A minibinder against the Aerococcus protease Prp

The starting design was a 69-residue minibinder that laid its second and third helices against the ribosomal processing cysteine protease Prp from Aerococcus.

Target sequence: MIQAKFKCKDGSFVSMTVLGHALSGEYGHDIVCAAVSTLTFSLVNNLERLTQVAPIVDLDPDGGYLYCEIPADLDESQARIAQILFKSCYYALKDDVSASQPDYLQVSLNK

Starting design: SPLSVDELKEIIREIAEEIEDPKVKGVAEQMAKLENSPVTAIVLRTFISFLRNQLRREREERARRRFLQ

Here is the predicted structure of the unmutated complex.
Amino acid sequence: MIQAKFKCKDGSFVSMTVLGHALSGEYGHDIVCAAVSTLTFSLVNNLERLTQVAPIVDLDPDGGYLYCEIPADLDESQARIAQILFKSCYYALKDDVSASQPDYLQVSLNK
Amino acid sequence: SPLSVDELKEIIREIAEEIEDPKVKGVAEQMAKLENSPVTAIVLRTFISFLRNQLRREREERARRRFLQ
Repeated sequence: MIQAKFKCKDGSFVSMTVLGHALSGEYGHDIVCAAVSTLTFSLVNNLERLTQVAPIVDLDPDGGYLYCEIPADLDESQARIAQILFKSCYYALKDDVSASQPDYLQVSLNK
Repeated sequence: SPLSVDELKEIIREIAEEIEDPKVKGVAEQMAKLENSPVTAIVLRTFISFLRNQLRREREERARRRFLQ
């Protein structure tokens, strides 16, 4: 079971934690892991690309843990971009991936 | 023409040799071991972008440390 956990504070996204998405290398098995990995690394890449500020990222070396947090030093324009990117990733995971594969991916939003 | 999965893996290995962060190196090693498929190519291409950003930041930090010494 892959878990994607989004944290919000005062109506704004703060961070995303992804667990259990490691690609095992087993043939033909894990299209959902690939989708989650692509969407979540795209969020990380696009945060830096579009705000010019690197997000706070942590990883496990085995590839089964990814943490991404919006940095505190964004100006208003950068913060709006970060919120749109996080919201886009959240909806893609929840409504497009998890809705199609509910036994494989759980998406949650903590207040 | 687009790069093959094997060509993408080679790029990952080359960048990872220069990466200092052991967690990022570990993920790169796992990515290089993935089975070849069209889905793998998408994941590897996205991850290469992450690696290039990581390497750029590490190079900037190394240059900053040398300037302050």

On the binder's third helix, Thr46 and Phe47 met a target helix around Phe41, while Phe50 sat among target Phe41, Val44, Val57 and Leu59. Binder Arg56 and Arg57 formed salt bridges with target Glu48, and the second helix followed the target from Asp58 to Asp62. All structures and binding changes here were computed, and none was checked by measurement. Each step made mutations in the working design, the best binder up to that point.

Step 1 changed glutamate 35 to isoleucine and phenylalanine 50 to aspartate, and the predicted interaction was greatly weakened. No reliable pose emerged. Binder Glu35 had lacked a steady contact, so the likelier cause was putting a charge into the hydrophobic patch that Phe50 had filled.

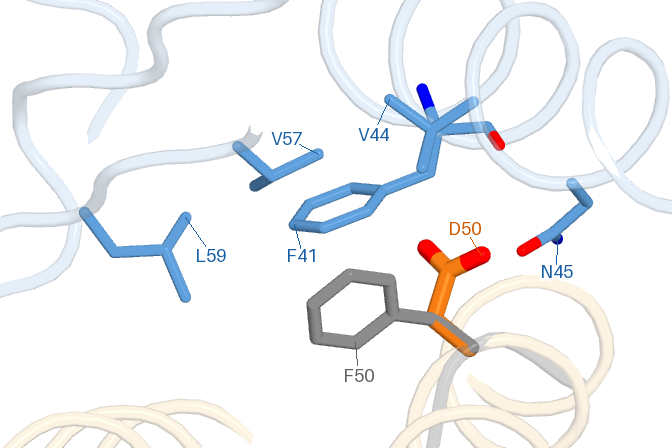
Phenylalanine 50 to aspartate, overlaid on the earlier pose, with the old side chain gray, the new one orange, and target Phe41, Val44, Val57 and Leu59 blue. Here and below, any dashes link polar atoms that lie close in one sampled model; the discussion ignores those that don't recur across predictions.

When step 2 introduced leucine 34 to phenylalanine and serine 49 to tyrosine, modelled binding weakened. Phe34 added target Ala34 to its Leu23 contact, and Tyr49 leaned on target Asn45 and Arg49, which serine had only grazed. However, binder Val27 and Ile42 lost packing against target Pro61 and Thr38, respectively, suggesting that added bulk disturbed the fit elsewhere.

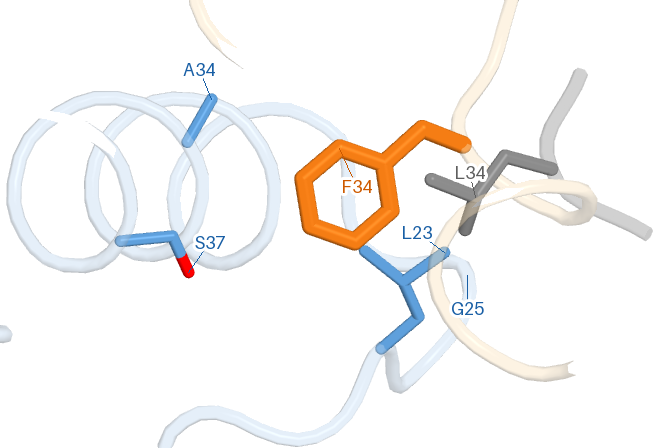
Leucine 34 to phenylalanine, with target Leu23 and Ala34.

Step 3, threonine 46 to histidine with asparagine 53 to lysine, appeared highly detrimental to predicted binding. The binder could not be placed reliably. Its Thr46 had nestled against target Thr38, Phe41 and Ser42, where a ring may not fit, though replacing Asn53 beside target Glu48 could also have mattered.

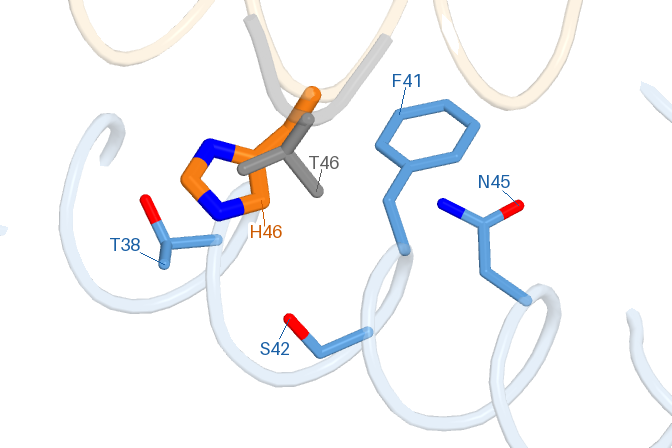
Threonine 46 to histidine, with target Thr38, Phe41 and Ser42.

In step 4, threonine 46 to asparagine with phenylalanine 47 to isoleucine was predicted to perform far worse than the working design. Ile47 still met target Phe41, but Asn46 left it and hydrogen-bonded to target Ala34, Ser37 and Thr38. These bonds apparently could not repay the lost packing, which extended to target Ala54, Leu59 and Asp62.

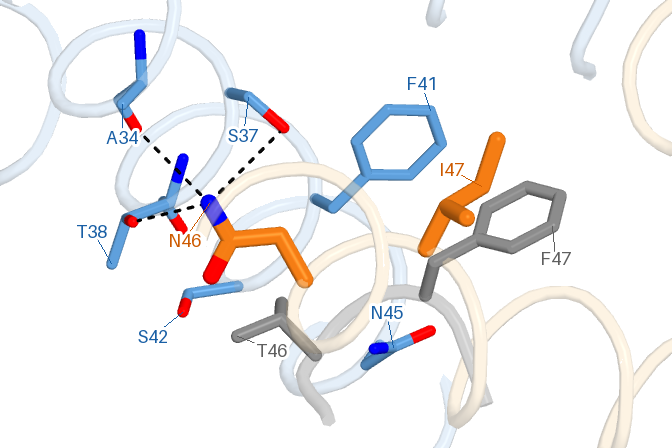
Threonine 46 to asparagine and phenylalanine 47 to isoleucine, with target Thr38 and Phe41.

Step 5 changed glutamate 35 to tryptophan and valine 39 to arginine, and computed affinity came out far behind. Trp35 found target Leu23, Cys33 and Ala34, while position 39 traded target Ala34 for Tyr27. The pose shifted, and the loss of established contacts, including binder Val27's backbone hydrogen bond with target Pro61, probably outweighed these gains.

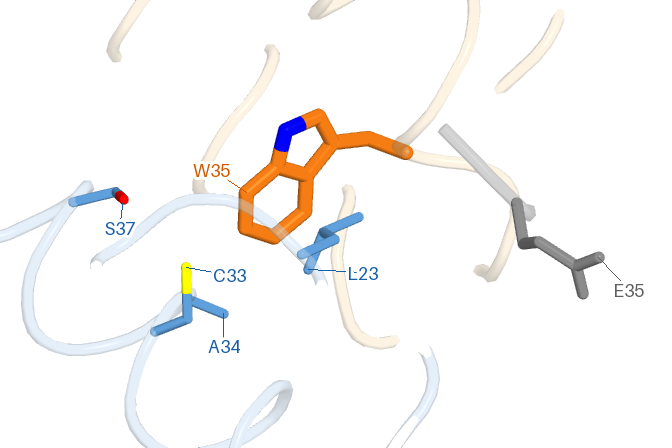
Glutamate 35 to tryptophan, with target Leu23, Cys33 and Ala34 and the old binder overlaid on the new pose.

With methionine 31 to lysine and asparagine 53 to threonine in step 6, the modelled interaction was much weaker. Position 31 went from brushing target Phe41 to brushing Gly63, and position 53 loosened against target Glu48. Such small contact changes did not explain the large loss.

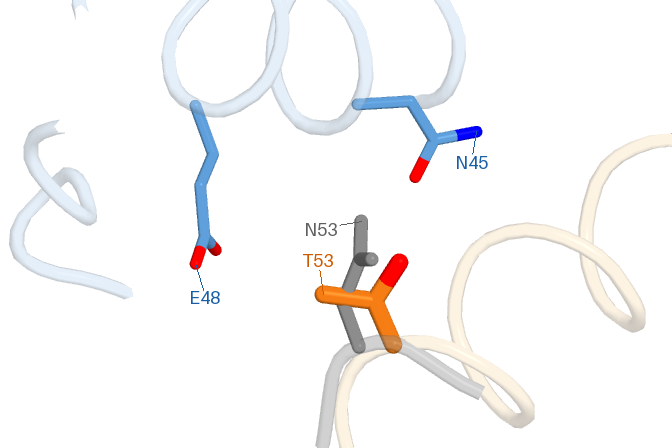
Asparagine 53 to threonine, with target Asn45 and Glu48.

When step 7 introduced isoleucine 42 to alanine and serine 49 to threonine, predicted binding improved. Ala42 gave up most of the contact with target Thr38, while Thr49 settled against target Asn45. Threonine's extra methyl group may have helped, or alanine may have relieved crowding. Both mutations entered the working design.

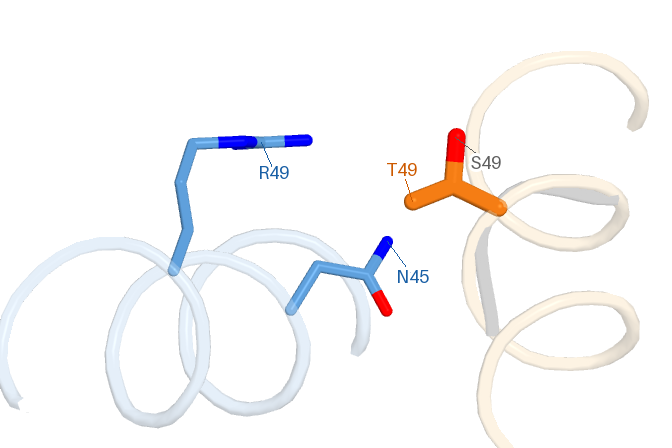
Serine 49 to threonine, with target Asn45 and Arg49.

Step 8, phenylalanine 47 to tyrosine with phenylalanine 50 to leucine, appeared very harmful to computed binding, and left no dependable pose. Both original rings had rested on target Phe41. Leucine may have underfilled the hydrophobic patch, or tyrosine's hydroxyl may have been poorly accommodated.

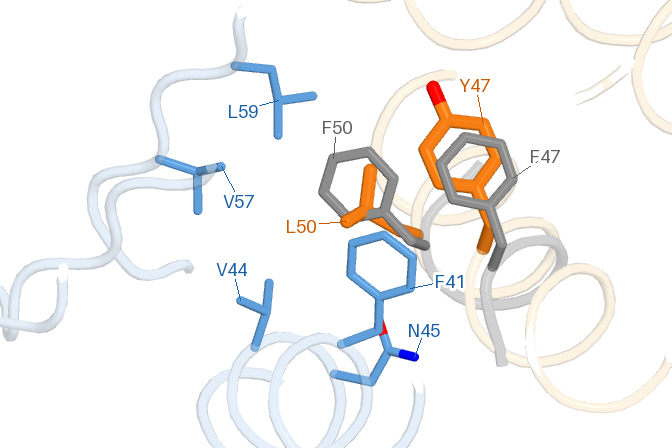
Phenylalanine 47 to tyrosine and phenylalanine 50 to leucine, with target Phe41, Val44 and Leu59.

In step 9, lysine 23 to tryptophan with phenylalanine 50 to serine performed far worse than the working design in the prediction. The pose was uncertain, but tryptophan could not reproduce lysine's salt bridge with target Asp58, and small, polar serine offered little to the hydrophobic patch.

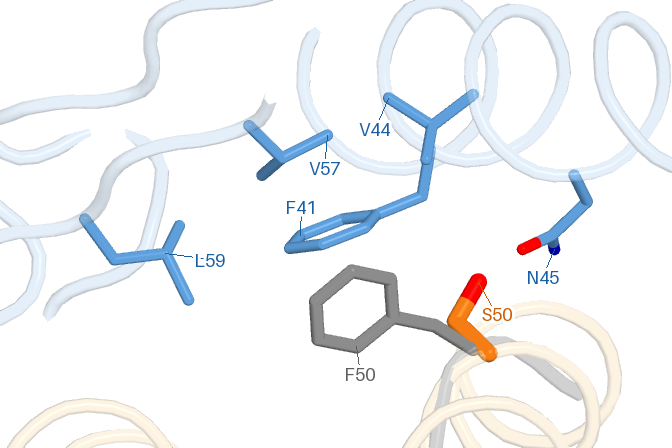
Phenylalanine 50 to serine, overlaid on the earlier pose, with target Phe41, Val57 and Leu59.

Step 10 changed valine 27 to lysine and arginine 56 to phenylalanine, and expected affinity fell behind. Lys27 still lay against target Leu59 and Pro61 but lacked the backbone hydrogen bond, while Phe56 lost the salt bridge with target Glu48 and found no steady partner. Either loss could have been responsible.

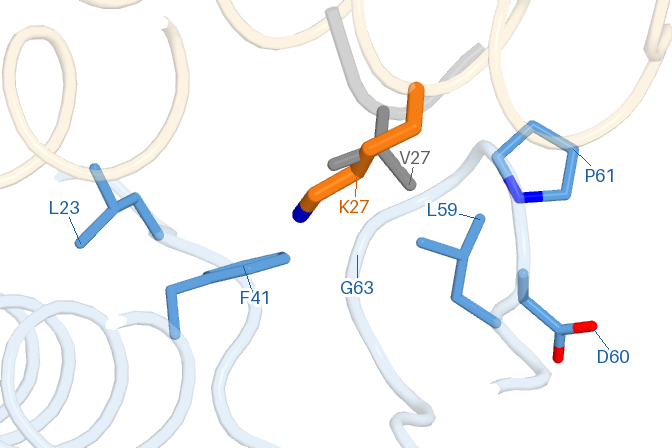
Valine 27 to lysine, with target Leu59 and Pro61.

With lysine 23 to tryptophan and alanine 42 to glutamine in step 11, the predicted interaction was sharply weakened. No trustworthy pose resulted. The charge facing target Asp58 was again gone, and glutamine may have crowded target Thr38, which alanine had only skimmed.

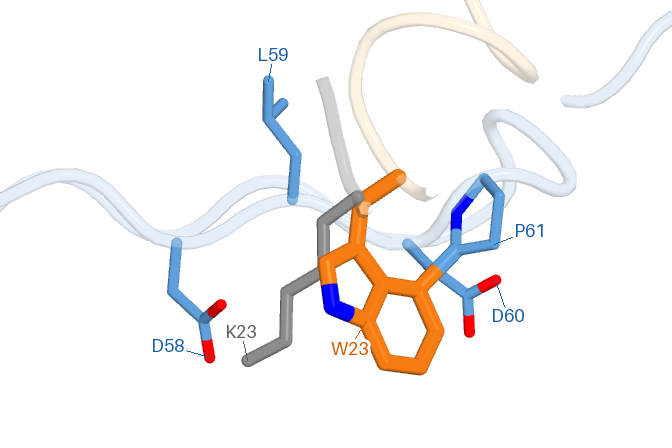
Lysine 23 to tryptophan, with target Asp58, Leu59 and Pro61.

When step 12 introduced glutamine 30 to leucine and phenylalanine 50 to isoleucine, modelled binding dropped steeply, with no convincing pose. Branched isoleucine may have been a poor substitute for a flat ring beside target Phe41, although replacing binder Gln30 against target Asp62 could have contributed.

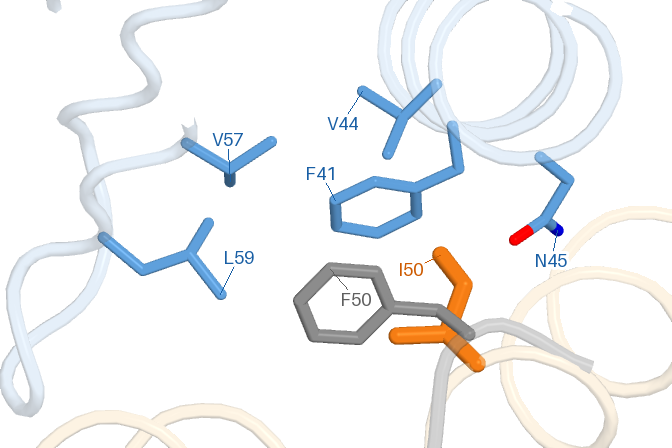
Phenylalanine 50 to isoleucine, with target Phe41, Val44 and Val57.

Step 13, glutamate 35 to alanine with threonine 46 to asparagine, appeared strongly detrimental to predicted binding. Position 35 still had no steady partner. Asn46 hydrogen-bonded to target Ser42 but lost threonine's packing there and on Thr38 and Phe41, again suggesting that a longer polar side chain fitted poorly.

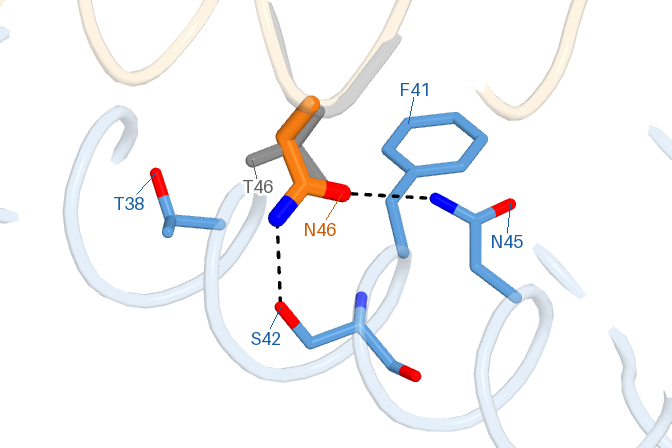
Threonine 46 to asparagine, with target Thr38, Phe41 and Ser42.

In step 14, glutamine 30 to histidine with methionine 31 to glutamate was computed to perform far worse than the working design. His30 added a hydrogen bond to the backbone of target Asp62. But binder Met31 had by now rested on target Leu23 and Phe41, and Glu31 lost both, plausibly because a charge suited that nonpolar surface poorly.

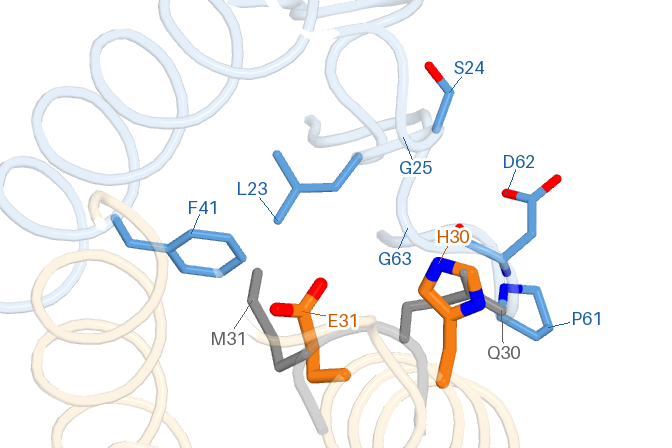
Glutamine 30 to histidine and methionine 31 to glutamate, with target Leu23, Phe41 and Asp62.

Step 15 changed valine 43 to alanine and threonine 46 to serine, and predicted affinity came out about even. Ala43 stayed against target Ala34 and gained a backbone hydrogen bond to Thr38. Ser46 shed threonine's packing but kept its backbone bond to target Asn45. Gain and loss may have cancelled, and the working design stayed as it was.

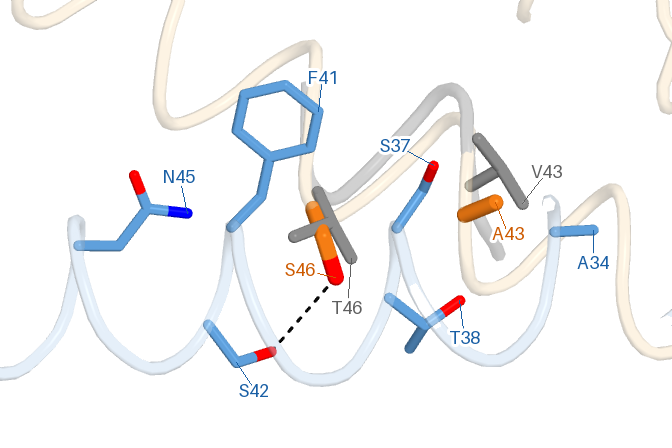
Valine 43 to alanine and threonine 46 to serine, with target Ala34, Thr38 and Asn45.

With valine 24 to methionine and valine 27 to tryptophan in step 16, the computed interaction was weakened. Met24 reached target Leu59 more fully, and Trp27 added target His21, Phe41, Gly63 and a hydrogen bond to Asp60's backbone, giving up packing on Pro61. These richer contacts did not account for the decline.

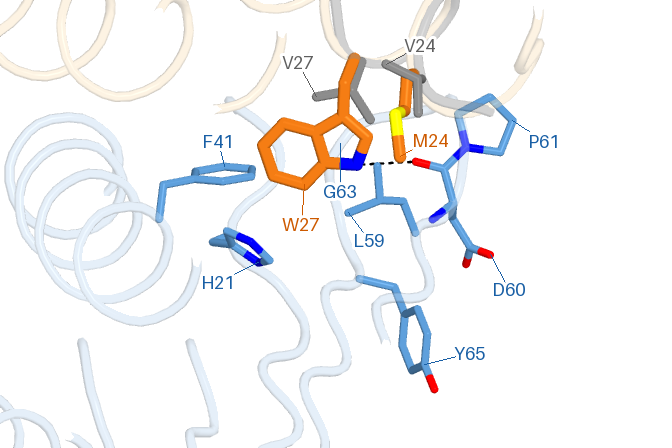
Valine 24 to methionine and valine 27 to tryptophan, with target His21, Phe41 and Leu59.

When step 17 introduced leucine 34 to phenylalanine and phenylalanine 50 to proline, predicted binding weakened severely, and the pose was unresolved. Binder Leu34 had no steady contact at this stage. Proline was the likelier cause, since it removed the ring from the hydrophobic patch and tends to disrupt helices.

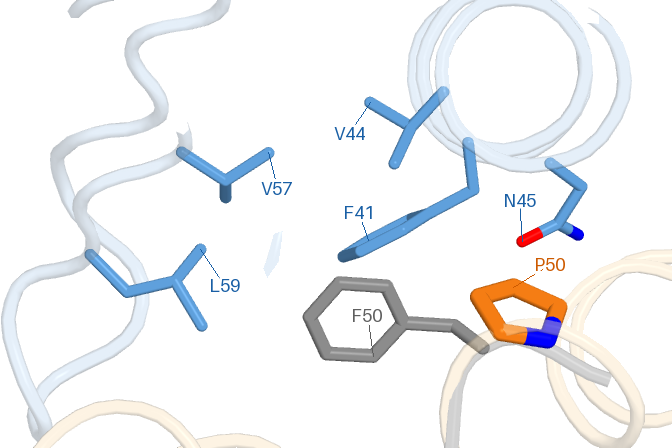
Phenylalanine 50 to proline, overlaid on the earlier pose, with target Phe41, Val44 and Asn45.

Step 18, threonine 40 to histidine with threonine 46 to serine, appeared beneficial to modelled binding. Position 40, previously without a steady partner, lightly touched target Asp30 and Ala34, while Ser46 kept only its backbone bond to target Asn45. Binder Val39 gained target Ile31, and binder Val43 gained target Ser37 and a backbone bond to Thr38. The helix may have seated better, though neither mutation could be credited alone. Both were kept.

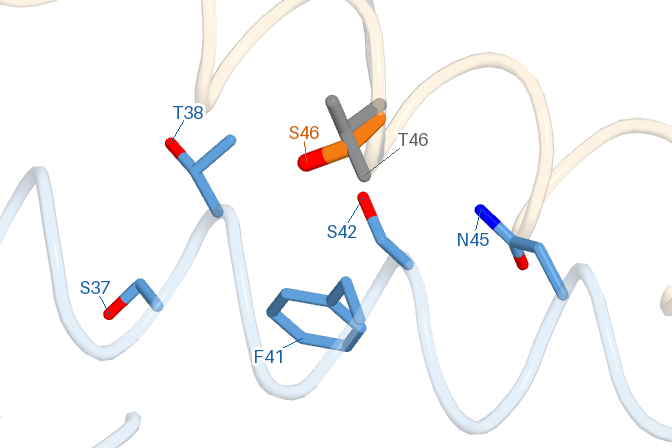
Threonine 46 to serine, with target Thr38, Phe41 and Asn45.

That design was the best overall, combining threonine 40 to histidine, isoleucine 42 to alanine, threonine 46 to serine and serine 49 to threonine. It was predicted to bind far better than the start, with a confidently modelled interface.

Final design: SPLSVDELKEIIREIAEEIEDPKVKGVAEQMAKLENSPVHAAVLRSFITFLRNQLRREREERARRRFLQ

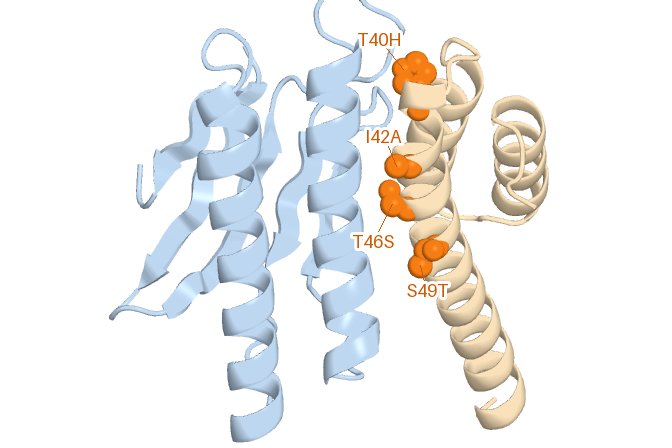
The final complex, with the target pale blue, the binder pale orange and side chains changed from the start as orange spheres.

Against this target, the predictions favored a hydrophobic center of binder Phe50, Phe47 and Met31 around target Phe41. Every variant replacing Phe50 fared far worse, although each carried a second mutation. Around that center, the favored designs kept Lys23 and Arg57 as positive partners for target Asp58 and Glu48, and Val27 with its backbone bond to target Pro61. Along the target helix, the predictions preferred compact binder residues: serine or threonine at 46, and alanine at 42 together with threonine at 49. They argued against charges in the hydrophobic center, larger side chains at 46, and bulky additions that gained new contacts at the expense of established ones.